# Notebook: a nanobody against a LysR-family substrate-binding domain

The target is a LysR family transcriptional regulator substrate-binding protein from the Vibrio harveyi group; the sequence may be a single domain of it. LysR-type regulators are a large family of bacterial proteins that control gene expression. The binder is a nanobody. All structures and binding outcomes here are computed by a model, not measured.

Target sequence: MLEAATQPTQFRFFVPNPLSAILTTPLLELLDHNNNIADFSMVDWNLEGIEFPKAGSLAVGISGYPSVMNERVVERKIGELGLYLYTSASNPLSHQDQVDIQALQSEKLVRVSMGALDDAIYYERVKRQLGFALTRRLTVPSVHAALDWLTNTNYVLICFALPESVLPQGIKKVPLTQDKKQMFFDIGLQFHRGYYQHPTIVKLEKYLSDILRDL

Starting nanobody: QVQLVETGGGLVQTGGSLRLSCKASGRTDRIKVSGWFRQAPGKERDFVAKIVWSNGATTYADSVKGRFTISRDNASNMVYLLMNNLKPEDTAVYYCAASSLPFKTMLAPTLYQYWGQGTQVTVSS

Structure prediction before any mutation:
């Protein structure tokens, strides 16, 4: 009862690296446009942090959808992001208007670890959709490390639309398709069921949906 | 931080013209995009037009394309909306908006952090 009268003093976002690379700035700018920043943290996705939020804090997860089958956690689809192939300009695939997923069967892949989400149901569904022909030769902890690897090799990376400001010279982005249709990655928002209809969660869901639609 | 002030609204007959002005002051170095939105009574705030500060690129809602022109004076931090061939359905409160987020379309009002107080435009039959 006393906690109902207290506003959250911390905002904690549990987000895998590829998503945090594109979401951190717009979230901070929209949540604190006066530069009077409350305590914000964005850390790797972690179910325990979402399932058992700290008192006085607002905790949310953002990840591929669906990632959670848990009675304590509400998960909602909030949008989708197009998938792209990233590779060196020296890789012939970089010169195409679009690349079908089947063309990747002979390519070497660098993958950004999603941490605990690597074992989530959504990730297994994505692997089945990709058809297991893909060879994974390298797993790295961040988009930055993956992009660095691409500059010196003929590897490919599958990722969302990254800001142009983070792409190294000579790295090309090409739409990834399956059966001539752009592939998409569904995005979900997770929070403890006790936050159902919480005004801040409703506002955050709207912000994230609008951000994702315009990326 | 950033303050926006609109001027130029008023009453005009169908087919007439108005030019709205928006003066930006404060931390204008943070502005990447300016836009105009409008809100008719009982309706939500609708996108009208936007302009990108770095390159002058413009986007218009379909309902105003060809009739309205957004422009910016780099030296004065002024943003303008020239409205020609006005129709009764253009009647609304017009808001100047600005954002530090250079997203692709910038159609949603939630992507703009800074807003003016609005100026009324009334188009009579």
């Amino acid at each position: 009862m006393l906690e109902a009268a207290t506003q959250p003093t911390q905002f904690r976002f549990f987000v895998p690296n590829p998503l945090s690379a594109i979401l951190t700035t717009p979230l901070l700018e929209l949540l604190d446009h006066n530069n009077n920043i409350a305590d914000f943290s964005m850390v790797d996705w972690n179910l325990e942090g979402i399932e058992f939020p700290k008192a006085g804090s607002l905790a949310v997860g953002i990840s591929g959808y669906p990632s959670v089958m848990n009675e304590r956690v509400v998960e909602r689809k909030i949008g989708e992001l197009g998938l792209y192939l990233y590779t060196s300009a020296s890789n012939p695939l970089s010169h195409q208007d679009q690349v079908d997923i089947q063309a990747l069967q002979s390519e070497k892949l660098v993958r950004v670890s999603m941490g605990a989400l690597d074992d989530a149901i959504y990730y297994e569904r994505v692997k089945r959709q990709l058809g297991f022909a893909l060879t994974r030769r390298l797993t790295v902890p961040s988009v930055h490390a993956a992009l660095d690897w691409l500059t010196n090799t003929n590897y490919v990376l599958i990722c969302f639309a990254l800001p142009e400001s983070v792409l190294p010279q000579g790295i090309k982005k090409v739409p990834l398709t399956q059966d001539k249709k752009q592939m998409f990655f569904d995005i979900g928002l997770q929070f403890h069921r006790g936050y159902y209809q919480h005004p801040t969660i409703v506002k955050l869901e709207k912000y994230l949906s609008d951000i994702l639609r315009d990326l | 931080q950033v303050q926006l002030v609109e001027t130029g609204g008023g009453l005009v007959q169908t087919g007439g013209s108005l030019r709205l002005s928006c003066k930006a002051s404060g931390r204008t170095d943070r502005i990447k995009v300016s836009g105009w939105f409008r809100q008719a009574p009982g309706k939500e705030r609708d996108f009208v037009a936007k302009i990108v500060w770095s390159n002058g690129a413009t986007t218009y809602a379909d309902s105003v394309k060809g009739r309205f022109t957004i422009s910016r004076d780099n030296a004065s931090n002024m943003v303008y909306l020239l409205m020609n061939n006005l129709k009764p359905e253009d009647t609304a409160v017009y808001y100047c908006a600005a954002s530090s987020l250079p997203f692709k379309t910038m159609l949603a009002p939630t992507l703009y952090q800074y807003w003016g107080q609005g100026t009324q435009v009334t188009v009579s039959s």

Numbering runs sequentially along each chain, not by an antibody scheme. Each mutant is built on the best design so far, called the parent.

## The site and the starting contacts

The site on the target is mostly helical. One part runs from T25 to N35 and includes P26, E29, L30, D32 and H33. The other lies near the end of the chain: K206, Y207, D210, I211, D214 and L215. Greasy patches alternate with acids.

The nanobody meets it mainly with its long third loop, CDR3. Binder L101 packs against target P26, E29 and L30, and F103 against P26, I211, D214 and L215. T105 and M106 hydrogen-bond to D214, A108 and L111 sit by D210, and T110 contacts K206, Y207 and D210. From CDR1, R30 forms a salt bridge with E29.

## Along the CDR3 loop

The first mutant is F103L/K104S/T110E. The model suggests that this combination leaves affinity for the target much lower than before, so the parent stays. In the parent, T110 hydrogen-bonds to target D210 and packs on K206 and Y207. A glutamate there probably meets repulsion from D210. The mutant has no reliable model of its contacts, and the three changes cannot be separated.

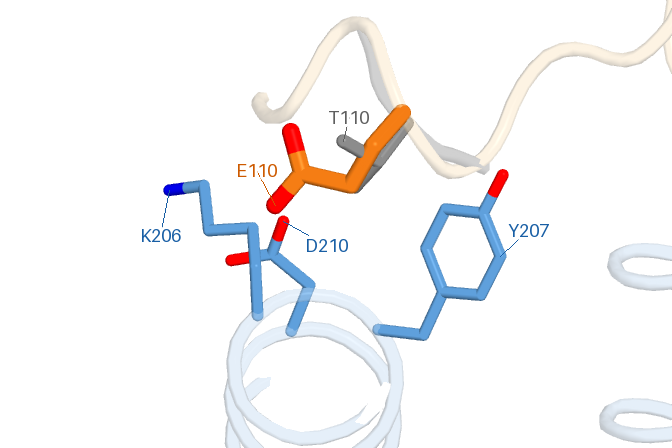
T110E laid onto the earlier design's pose, with the old side chain in gray, the new one in orange and target residues K206, Y207 and D210 in blue. Throughout, dashed lines are the polar contacts of just the one model drawn; a bond that most other predictions lack is treated as absent in the text.

Next is A108I, a single mutation where a small alanine rests on target D210. With A108I, binding is predicted to come out far weaker than for the parent, which is kept. The new contacts are not resolved with confidence. The likely problem is size: isoleucine is much bulkier than alanine.

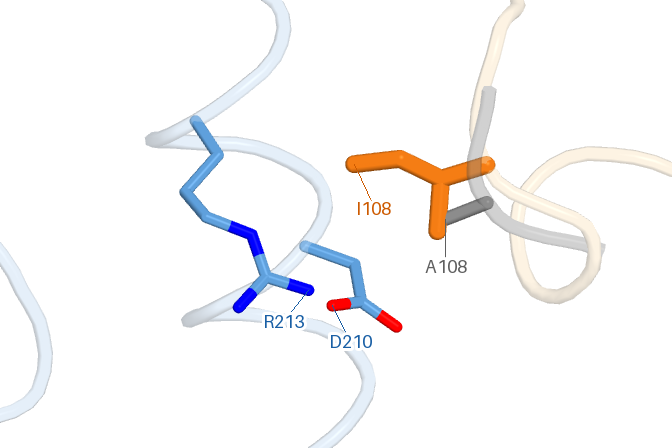
A108I, shown with target residues D210 and R213.

L101D/T105A/T110V changes three contact residues. Should it be adopted, the model expects the target to be held much more weakly, and the parent stands. L101 packs on P26, E29 and L30; an aspartate is charged and probably unwelcome beside E29. T105A and T110V also remove side-chain hydroxyls that could serve D214 and D210. The share of each is unknown, since the mutant's pose is uncertain.

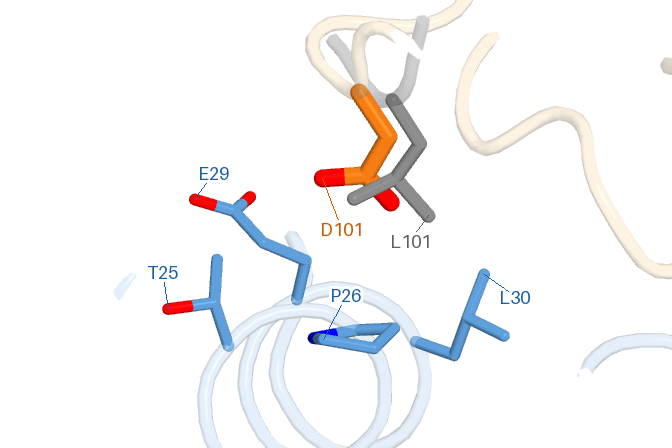
L101D laid onto the earlier design's pose, with target residues T25, P26, E29 and L30.

L101T/M106Y/Y114N returns to position 101 with a smaller, more polar residue. The model suggests that affinity is lower than before, and the parent is unchanged. Threonine offers less greasy surface to P26 and L30, which may contribute. M106 reaches D214 through its backbone, and Y114 has only a marginal contact with H33, so their roles are harder to read. The model does not settle where the new side chains go.

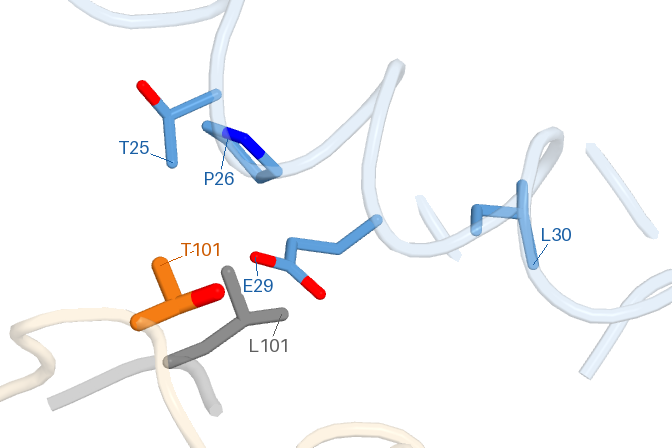
L101T, shown with target residues T25, P26, E29 and L30.

## Position 103 and its neighbors

F103L now stands alone, swapping an aromatic ring for a smaller aliphatic side chain. With F103L, binding is predicted to come out stronger than for the parent, and the mutation is carried forward. L103 still packs on target P26, I211 and D214, giving up only L215, while the backbone of K104 gains a hydrogen bond to D214. The smaller side chain may simply suit this patch better.

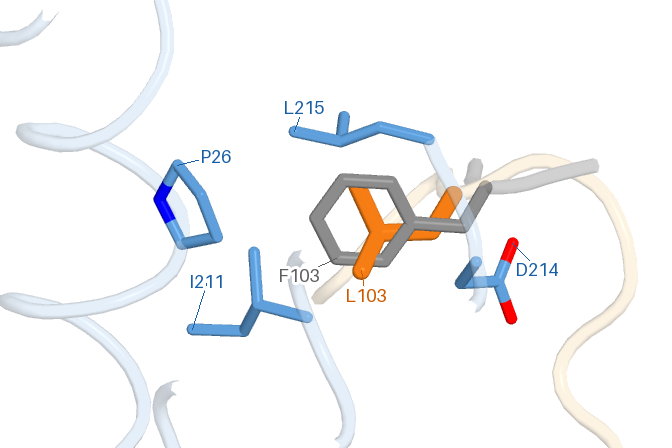
F103L, shown with target residues P26, I211, D214 and L215.

P102L/L107H/P109E alters three CDR3 residues with little or no direct hold on the target: only L107 grazes D214. Should the trio be adopted, the target is predicted to be held more tightly, and it becomes part of the parent. None of the new side chains makes a steady contact. Elsewhere, K104 now pairs backbone to backbone with D214 and T110 packs on Y207, while L103 loses P26. The contacts do not show which mutation matters, or why.

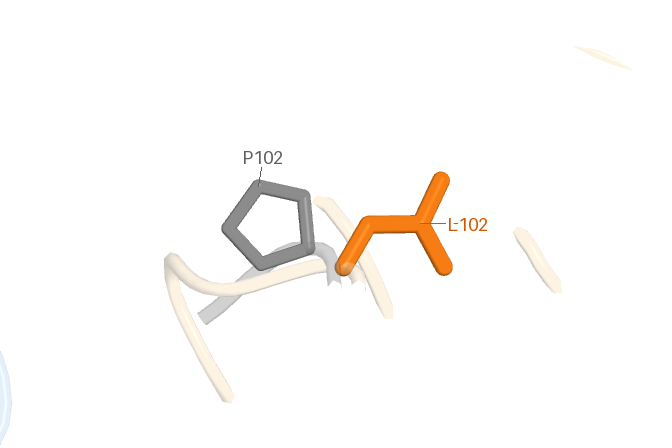
P102L, with no target residue close enough to be drawn.

## The D210 and D214 side

A108L tests another aliphatic residue beside target D210. The model suggests that it leaves affinity much lower than before, so alanine remains in the parent. As with isoleucine, the new contacts cannot be read reliably, and the added bulk is the likeliest cause.

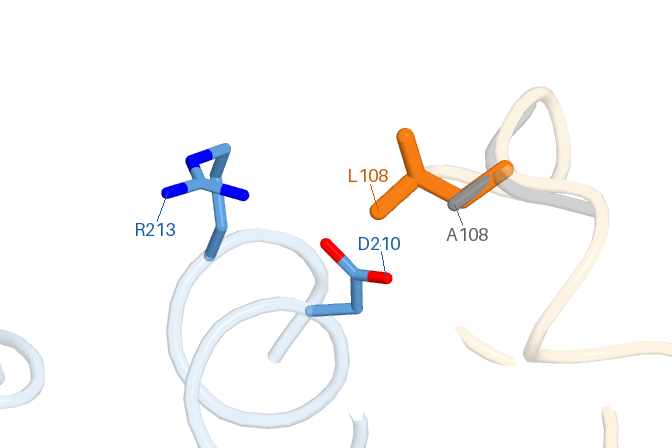
A108L laid onto the earlier design's pose, with target residues D210 and R213.

R30Y/L103F/A108Y combines a CDR1 mutation with two in CDR3. With these three, binding is predicted to come out far weaker than for the parent, which stays. Tyrosine at 30 lacks the positive charge that pairs with target E29, and tyrosine at 108 is larger still than the aliphatic residues tried there. L103F restores the original phenylalanine. The pose is unresolved, so the blame cannot be divided.

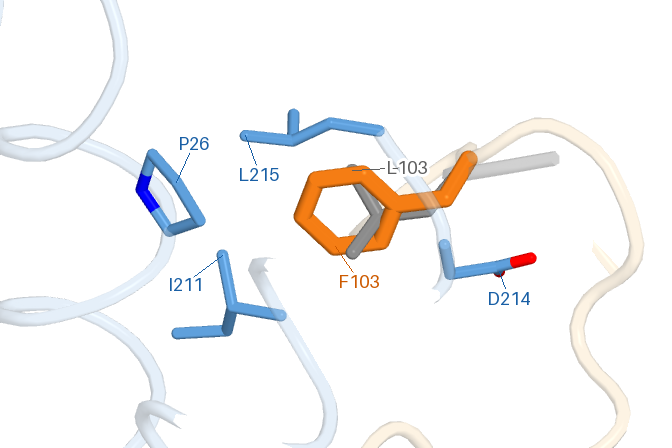
L103F, shown with target residues P26, I211, D214 and L215.

L103N is a single mutation from a greasy side chain to a polar one of similar size. Should it be adopted, the target is predicted to be held much more weakly; L103 is retained. Here the contacts are resolved: N103 still packs on D214 but loses I211, and T110 shifts its packing from Y207 to D210. Asparagine's polarity probably makes it a poor partner for I211.

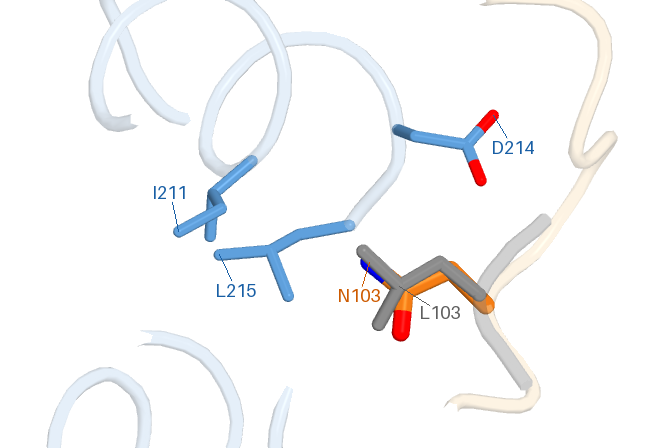
L103N, shown with target residues I211, D214 and L215.

L101N/K104T/T105K spans both halves of the site. The model suggests that affinity falls far below the parent's, and none of the three is kept. L101 gives up a greasy side chain that packs on P26 and L30, and K104T removes a positive charge that lies against D214. Either loss could hurt, but the mutant's contacts are too uncertain to tell.

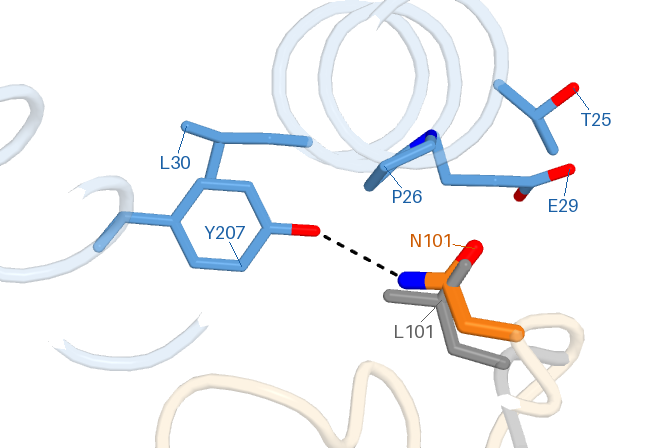
L101N, shown with target residues T25, P26, E29, L30 and Y207.

## The E29 and H33 side

S100G/L101I/Q113H reworks the loop's two ends. With it, binding is predicted to come out stronger than for the parent, and all three mutations are carried forward. G100 gives up the serine's hydrogen bond to target E29. I101 packs on T25, P26 and E29, no longer on L30. H113 packs on E29, hydrogen-bonds to Y207 and makes a backbone hydrogen bond to H33, where Q113 had only packed on L30. R30 adds a salt bridge with D32, while T110 loses Y207. The new polar contacts plausibly outweigh the losses, though no single mutation can be credited.

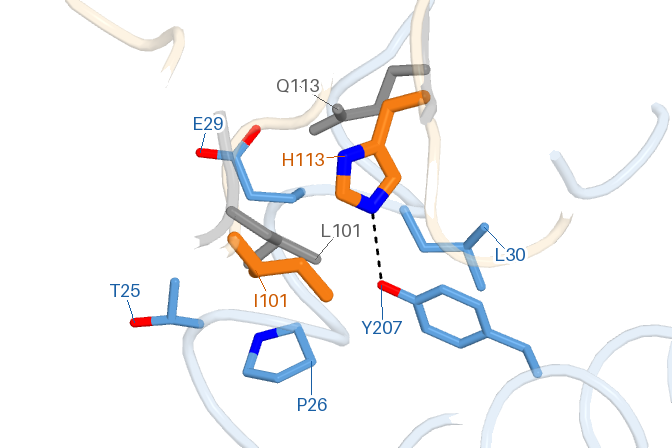
L101I and Q113H, shown with target residues T25, P26, E29, L30 and Y207.

I101M/M106N/T110M revisits three positions. Should it be adopted, the target is predicted to be held much more weakly, so the parent stays. T110 packs on K206 and hydrogen-bonds to D210; methionine cannot replace that hydrogen bond with its greasy side chain, a plausible part of the loss. I101M keeps a greasy residue near P26, and M106 contacts D214 through its backbone, so their effects are less clear. No trustworthy pose is available.

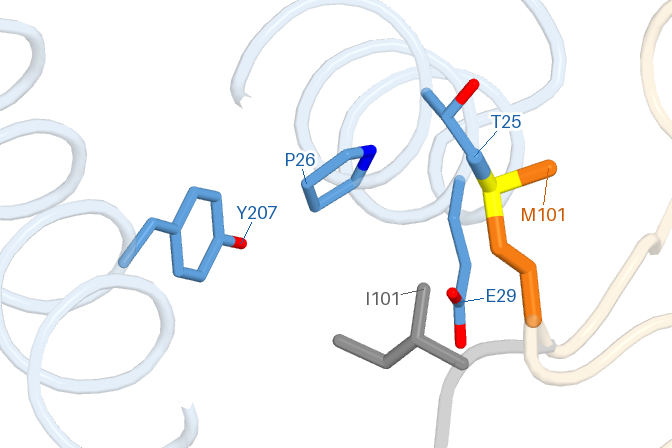
I101M, shown with target residues T25, P26, E29 and Y207.

## Leucines, lysine and the loop's flanks

L111F enlarges a leucine that packs on target D210, I211 and D214. The model suggests that this single mutation leaves affinity much lower than before, and L111 stays. F111 touches the same three residues, and K104 and T105 even gain contacts with D214, while T110 loses its packing on K206. The contact changes alone do not explain so large a drop; the ring's extra bulk may be poorly tolerated.

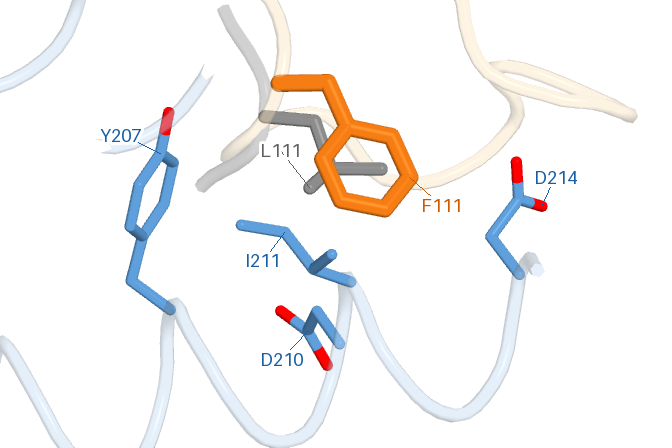
L111F, shown with target residues Y207, D210, I211 and D214.

L103M/K104E/T110A changes three contact residues. With them, binding is predicted to come out far weaker than for the parent, which is kept. K104E is the easiest to interpret: it places a negative charge where lysine packs on acidic D214, so repulsion is likely. T110A also removes the hydroxyl near D210. The pose is not dependable, and L103M cannot be judged separately.

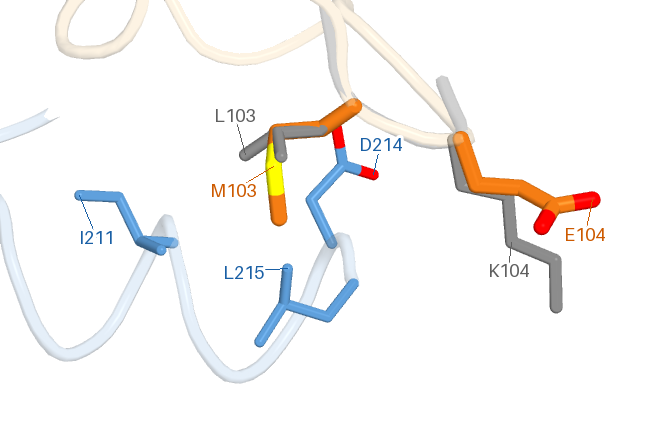
L103M and K104E laid onto the earlier design's pose, with target residues I211, D214 and L215.

G100Y/L103R/L111K puts a large aromatic and two positive charges into the loop. Should it be adopted, the target is predicted to be held much more weakly, and the parent remains. The acids D210 and D214 might seem to invite positive charge, yet L103 and L111 also pack on greasy I211, which probably suits charged side chains badly. The new contacts are unresolved.

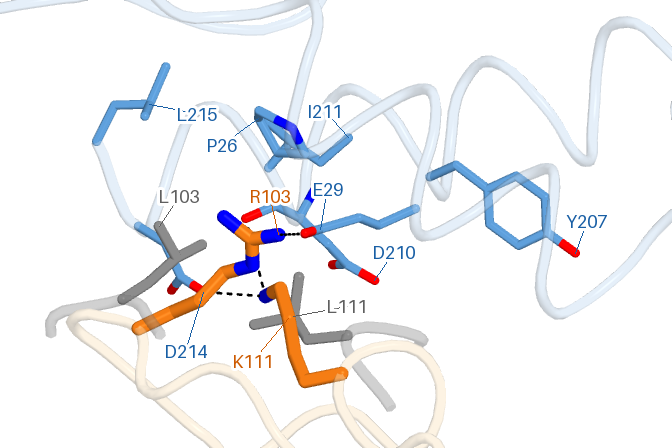
L111K and L103R, shown with target residues P26, E29, Y207, D210, I211, D214 and L215.

R30K/L103M/Y114S has a resolved interface. The model suggests that affinity is lower than before, and the parent stands. K30 keeps both salt bridges, to E29 and D32, and M103 packs on I211 and D214 while adding L215. S114 trades the tyrosine's packing on H33 for a hydrogen bond, and H113 loses its backbone hydrogen bond to H33. The weakened contact around H33 is a possible reason, but the mutations remain entangled.

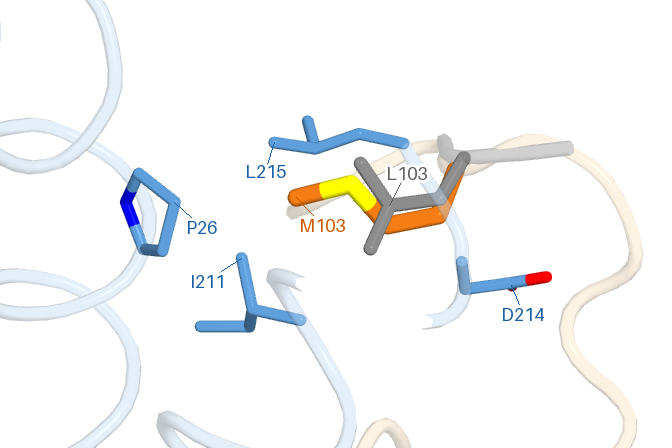
L103M, shown with target residues P26, I211, D214 and L215.

## The final interface

The best design is therefore the S100G/L101I/Q113H mutant, which also carries F103L and P102L/L107H/P109E. It is predicted to bind far better than the start, and its modelled interface is confident. Besides the CDR3 contacts, framework residue Q1 hydrogen-bonds to the backbone of target D32 and to N35.

Final nanobody: QVQLVETGGGLVQTGGSLRLSCKASGRTDRIKVSGWFRQAPGKERDFVAKIVWSNGATTYADSVKGRFTISRDNASNMVYLLMNNLKPEDTAVYYCAASGILLKTMHAETLYHYWGQGTQVTVSS

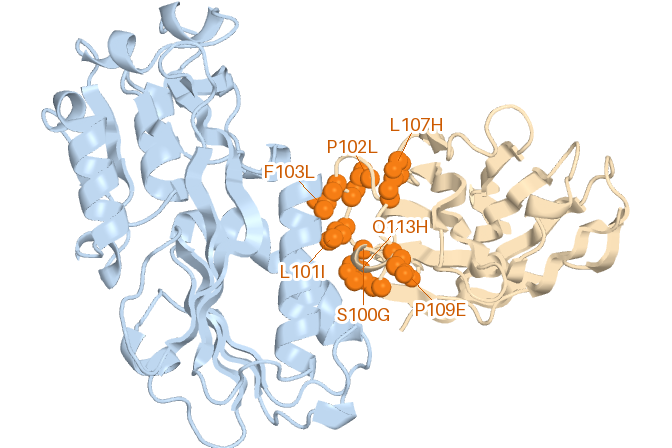
The whole final complex, with the target in pale blue, the binder in pale orange and the side chains that differ from the start as orange spheres.

## What this target wants from a binder

The predictions favor a CDR3 that sets compact greasy side chains between the target's acids. The clearest evidence comes from single mutations. Position 103 favors leucine over phenylalanine or asparagine, against I211 and D214. Position 108 favors alanine beside D210, with isoleucine and leucine both much worse. Position 111 favors leucine over phenylalanine.

Other lessons are less certain because the mutations came together. Position 101 seems to want a greasy residue near P26: isoleucine belongs to an improved combination, while aspartate, threonine, asparagine and methionine appear only in weaker ones. Position 110 appears to favor threonine, which can both pack on K206 and hydrogen-bond to D210; glutamate, valine, methionine and alanine all sit in losing combinations. Lysine at 104 and threonine at 105 look worth keeping near D214, as does arginine at 30 facing E29 and D32. Histidine at 113 and tyrosine at 114 suit the area around H33 in the best model.

The predictions advise against bulk at 108, a polar residue at 103 and a larger ring at 111. Negative charge facing D210 or D214 is also a likely risk. Finally, P102L/L107H/P109E shows that residues without steady contacts can still matter, for reasons the model leaves open.